# Substitutions in a minibinder against a ribonuclease P protein

The target was the protein component of ribonuclease P from Peptoniphilaceae, and the binder was a 65-residue minibinder. All structures and effects on binding described here were computed, and none was measured in an experiment.

Target sequence: MQEEEKVEKYFQRKLNIKDCYLKKNRDFQRVYSKKRTDGNKTFTLFYKKNGLDYKRVGFVITKKVAKAVWRNKIKRRLREIYRANFDVLKDGYDYVFVVKNQAIELEYKDLEKSFLHLAKRFEKNGKNSKVVN

Starting binder: QEDMSPEEMLAIGKEILDIIKSGKFDEIDIFNPDEPEDSEDNPEYMASVISIFEDAIEYLEEELQ

In the starting model, a short binder strand ran along the edge of the target's sheet, with D29 and F31 making backbone hydrogen bonds to target I61 and F59. Binder F31 and P33 also lay against the target helix carrying K75, L78, R79 and Y82. Two binder helices covered the sheet's face, where I12, I16, I52 and F53 met a nonpolar patch formed by target F46, V60, V96 and V98.

## 1. P33Y and I52Y

This mutant came out far behind the starting design in the prediction and was dropped. In the binder's loop, Y33 kept target Y82 but lost V57 and F59. On the second helix, Y52 lost target F46 and gained a hydrogen bond to D94. Either ring may have been too bulky.

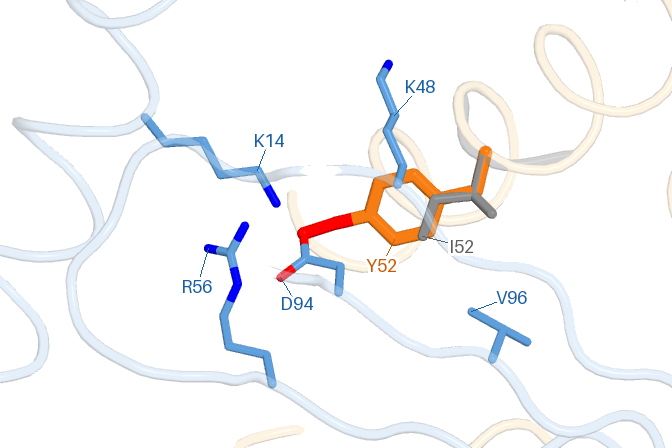
I52Y near target K48, D94 and V96, with the old side chain in gray (overlaid on the new pose), the new one in orange and target residues in blue. Only one of the repeated predictions is pictured each time, with dashes for its possible hydrogen bonds; the text follows the consensus of the predictions, so the two can differ.

## 2. E27D

Shortening this loop residue made little computed difference, so the parent sequence stayed. Its hydrogen bond to target K63 survived, as suits a bond between backbones.

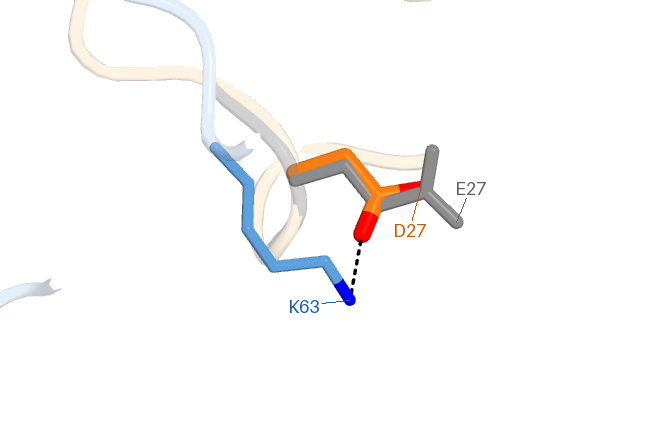
E27D beside target K63.

## 3. A56M and L60D

These second-helix substitutions were expected to hurt and were not kept. Binder M56 reached beyond target F46 to Y47, K48 and D94, while D60 traded packing on target T37 for a salt bridge with R36. Crowding or the loss of leucine's nonpolar surface may have outweighed the new contacts.

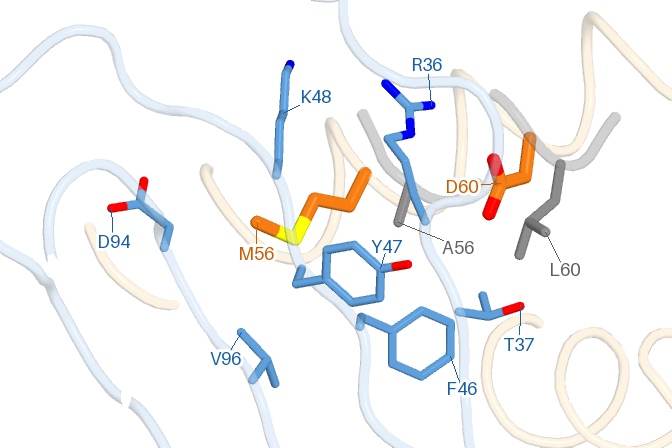
A56M and L60D near target R36, T37, F46 and K48.

## 4. D3Y and D34L

The mutant scored above the parent sequence in the prediction and replaced it. Binder D34 had hydrogen-bonded to target Y82, whereas L34 lay against both Y82 and F86, aromatic rings that plausibly suit leucine better than a carboxylate. Near the binder's N-terminus, Y3 only grazed target K100, where D3 had made no lasting contact. Neither loop substitution was tested alone.

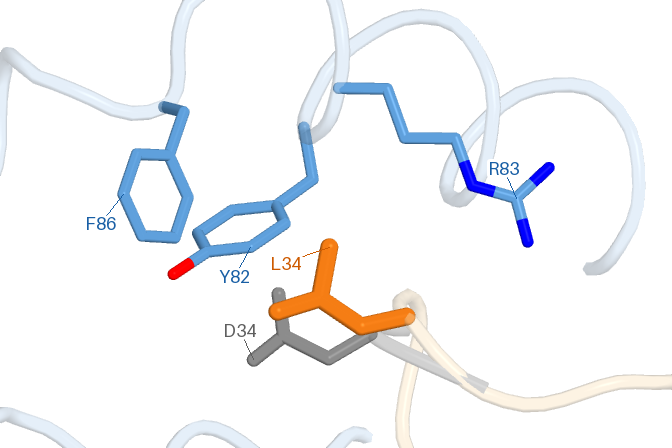
D34L beside target Y82, R83 and F86.

## 5. I16T

This first-helix substitution was computed to be favorable and was carried forward. Isoleucine had rested on target V60 and V98, which the smaller threonine hardly reached. Elsewhere, binder E8 gained a salt bridge to target K100, and binder I12 met target T44. The helix may have settled differently, but the local contacts did not explain the gain.

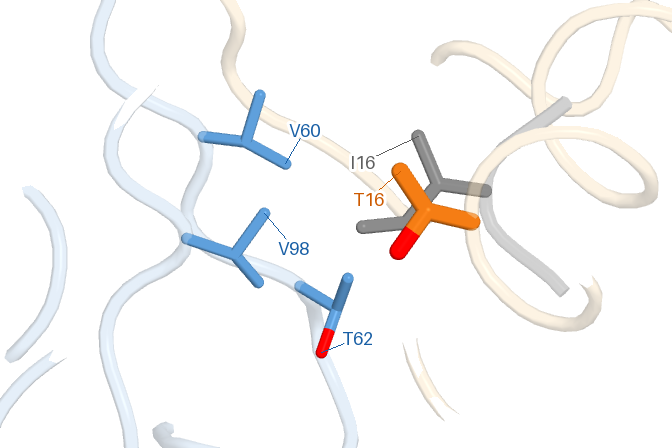
I16T near target V60, T62 and V98.

## 6. I30E and F31R

Charging these strand positions was computed to be strongly unfavorable, and the parent sequence stood. Binder E30 lost target V60. Binder R31 only brushed target F59 and K75, giving up phenylalanine's backbone bond and broad packing, and the pose shifted. Charged groups probably suited this nonpolar surface poorly, though their separate costs were unknown.

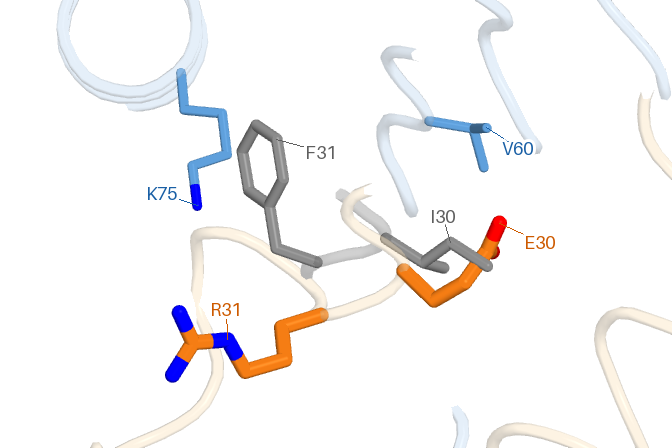
I30E and F31R with target V60 and K75.

## 7. P33E

The mutant fell far behind in the prediction and was discarded. Proline had contacted target V57, F59, R79 and Y82, with a backbone hydrogen bond to R83. Glutamate retained only Y82, and the nearby target arginines apparently did not compensate.

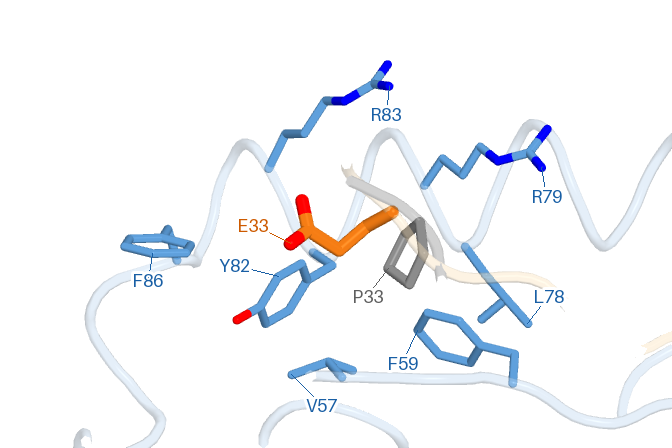
P33E among target V57, F59, R79, Y82 and R83.

## 8. A47L and E62P

This pair was expected to hurt badly and was set aside. Neither second-helix position had steadily touched the target. Binder L47 now met target K14, the pose moved, and binder Y59 and L60 lost target K35 and T37. Binder P62 made no lasting contact but, lacking a backbone NH, may have disturbed the helix end.

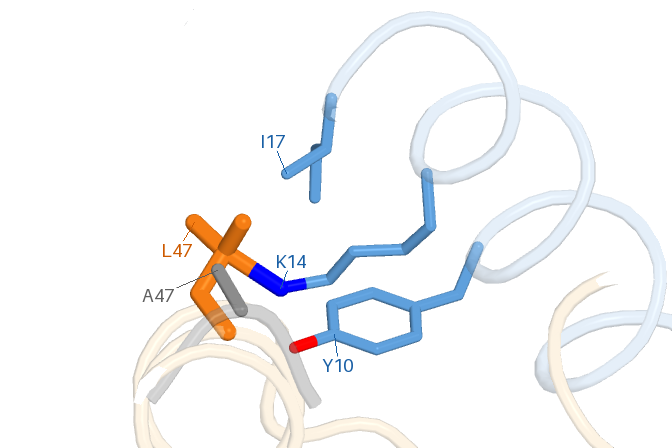
A47L near target Y10, K14 and I17.

## 9. M4E and I52V

The mutant came out ahead in the prediction and became the parent sequence. Binder E4 preserved methionine's packing on target G39, T44 and K100, while adding a backbone bond to G39, a hydrogen bond to T44 and a salt bridge to K100. Binder V52 touched the same residues as isoleucine had. The new polar bonds offered the likelier explanation, although M4E was not isolated.

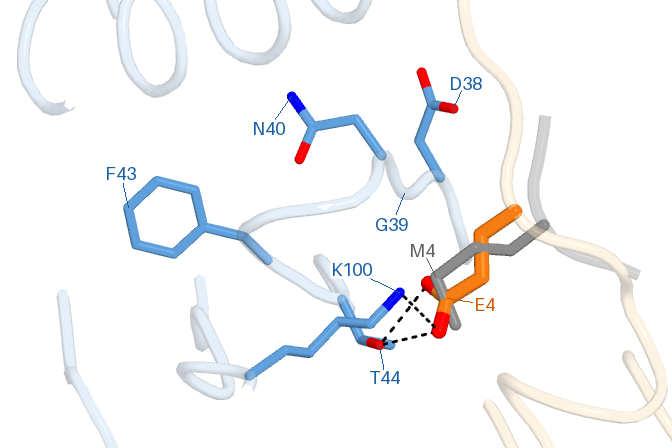
M4E beside target G39, T44 and K100.

## 10. D38N and A56G

Together these were computed to be neutral and were not adopted. In the binder's loop, N38 formed a hydrogen bond to target K75, where aspartate had had no steady partner. Binder G56 largely let go of target F46.

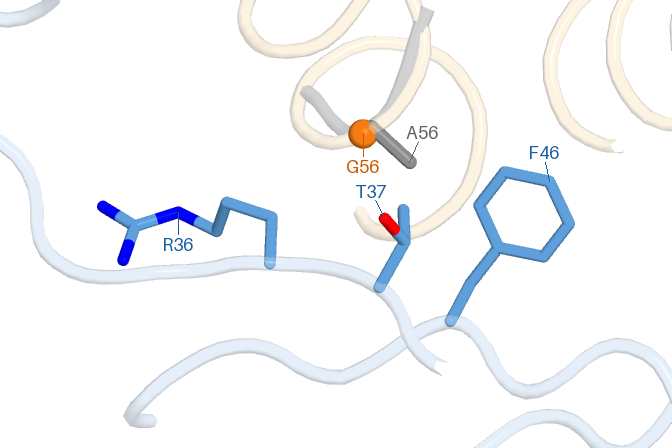
A56G near target R36, T37 and F46.

## 11. T16I and N32D

The prediction placed this mutant level with the parent sequence, which was retained. Binder I16 regained target V60 and V98, while loop residue D32 loosened asparagine's contact with target V57. Reversing I16T showed no net cost here, perhaps because of N32D or the substitutions adopted since.

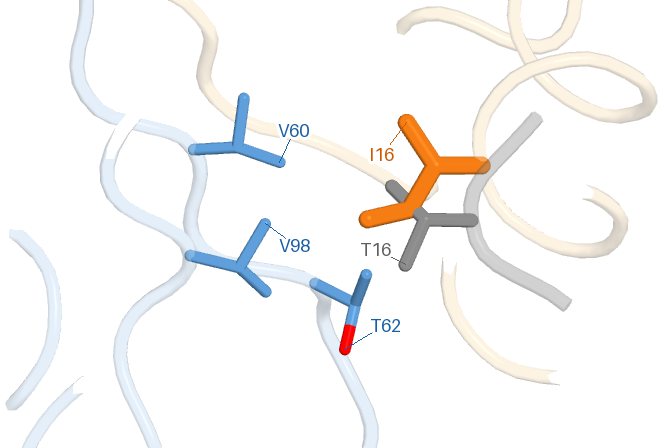
T16I beside target V60, T62 and V98.

## 12. P33L

Leucine scored far below proline in the prediction and was rejected. It still touched target F59, R79 and Y82, so its own contacts did not explain the drop. However, binder N32 and Y45 lost target V57, and binder L34 lost target R83. Proline's compact, rigid ring may have shaped the loop, which would also fit the glutamate and tyrosine results.

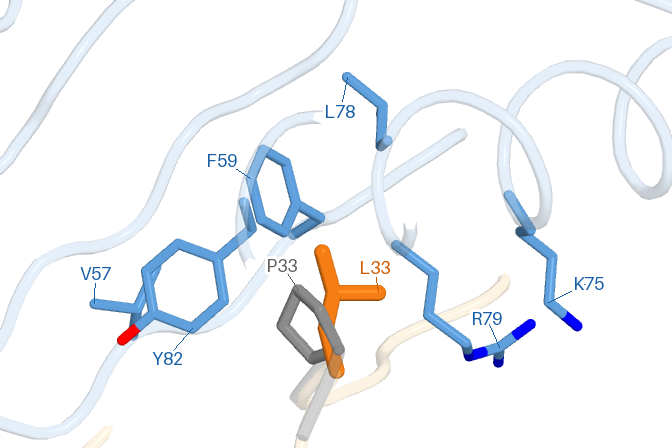
P33L among target V57, F59, R79 and Y82.

## 13. D26E and I30V

These conservative substitutions were expected neither to help nor to hurt, and were left out. Binder V30 still rested on target V60, suggesting that a smaller branched side chain sufficed. Loop residue E26 skimmed target R71, where aspartate had made no steady contact.

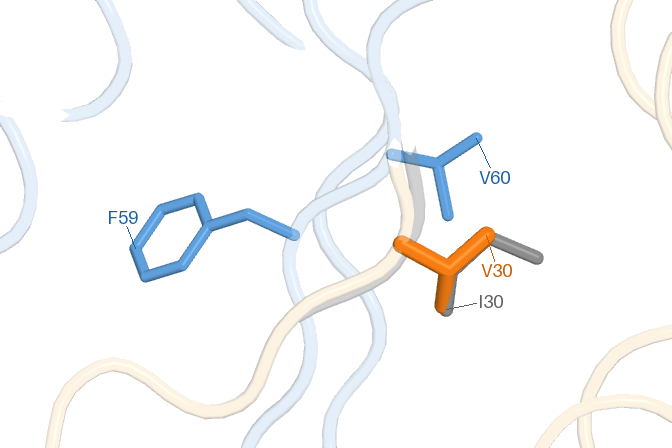
I30V beside target F59 and V60.

## 14. D26E and D38N

This mutant came out about even in the prediction, leaving the parent sequence in place. Binder position 26 had no steady partner before or after. Binder N38 again hydrogen-bonded to target K75 without evident benefit, possibly because water competes for such surface bonds.

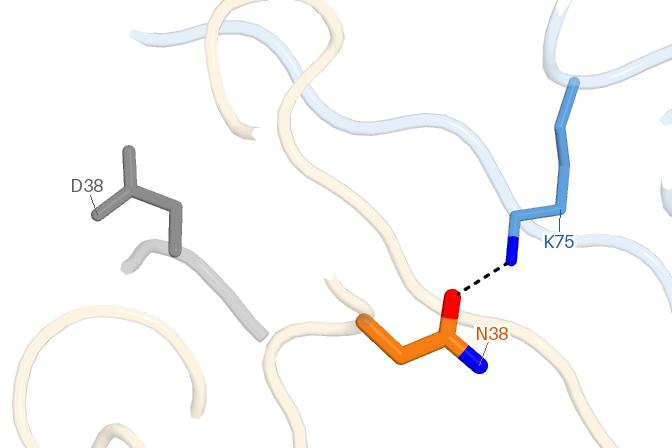
D38N beside target K75.

## 15. I28Y and V52I

No clear change was computed, and neither substitution was kept. On the binder's strand, Y28 held target T62 but lost V60. Binder I52 added target K48 to the residues valine had touched.

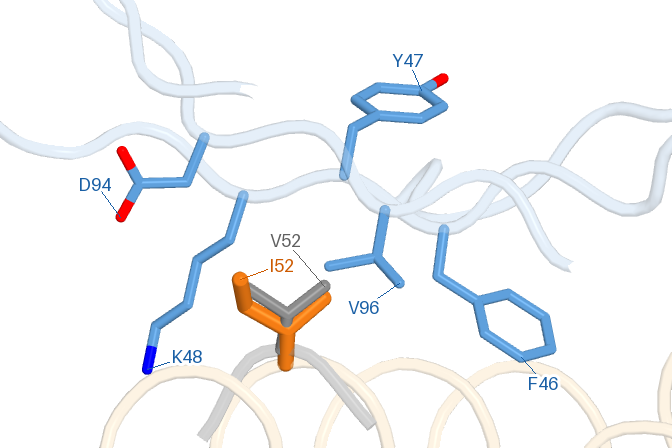
V52I among target F46, Y47, K48, D94 and V96.

## 16. A56G

Alone, this substitution was again predicted to be neutral, and alanine stayed. Removing the methyl group left only a glancing contact with target F46, suggesting that this packing contributed little.

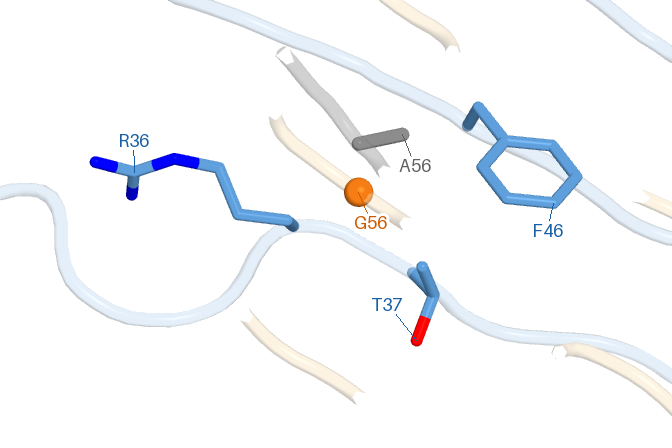
A56G with target R36, T37 and F46.

## 17. E27D

On the updated parent sequence, E27D still left the prediction essentially unmoved and was not adopted. Aspartate kept the backbone bond to target K63 and added some packing against it.

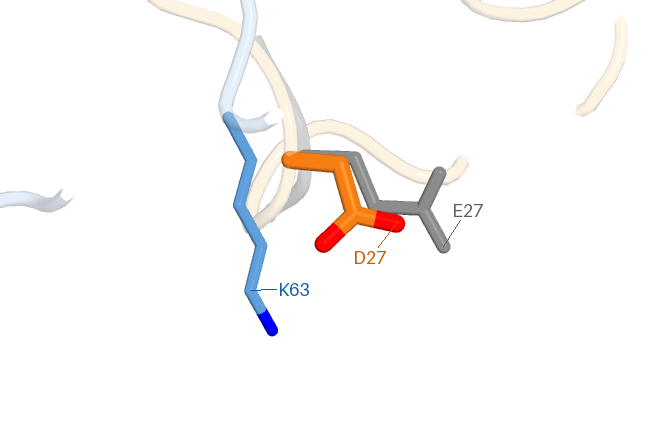
E27D next to target K63.

## The resulting design and what the predictions favor

The best design carried D3Y, M4E, I16T, D34L and I52V. It came out far ahead of the start in the prediction, with a confidently modelled interface.

Final binder: QEYESPEEMLAIGKETLDIIKSGKFDEIDIFNPLEPEDSEDNPEYMASVISVFEDAIEYLEEELQ

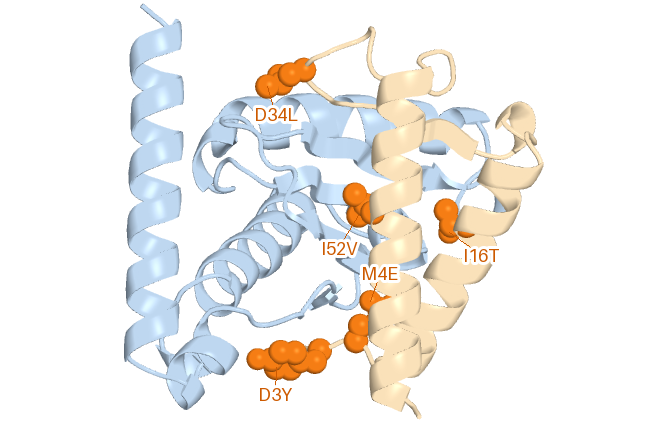
The final complex, with the target in pale blue, the binder in pale orange and side chains that differ from the start as orange spheres.

The predictions favored a binder strand paired with target F59 and I61, with D29 facing target R71, isoleucine or valine at 30 and phenylalanine at 31. Proline at binder position 33 was the clearest requirement. Leucine at 34, against target Y82 and F86, and glutamate at 4, against target T44 and K100, each belonged to a favorable pair of substitutions.

Over the target's sheet, the favored binder kept nonpolar M9, I12 and F53, none of which was varied. Position 52 accepted valine or isoleucine, position 56 accepted alanine or glycine, and threonine helped at 16 when introduced alone. Conservative changes at binder positions 26, 27 and 38 mattered little.

The predictions argued against replacing binder P33 or charging positions 30 and 31 together. They also disfavored A56M with L60D, and A47L with E62P, although the responsible substitution in each pair remained unresolved.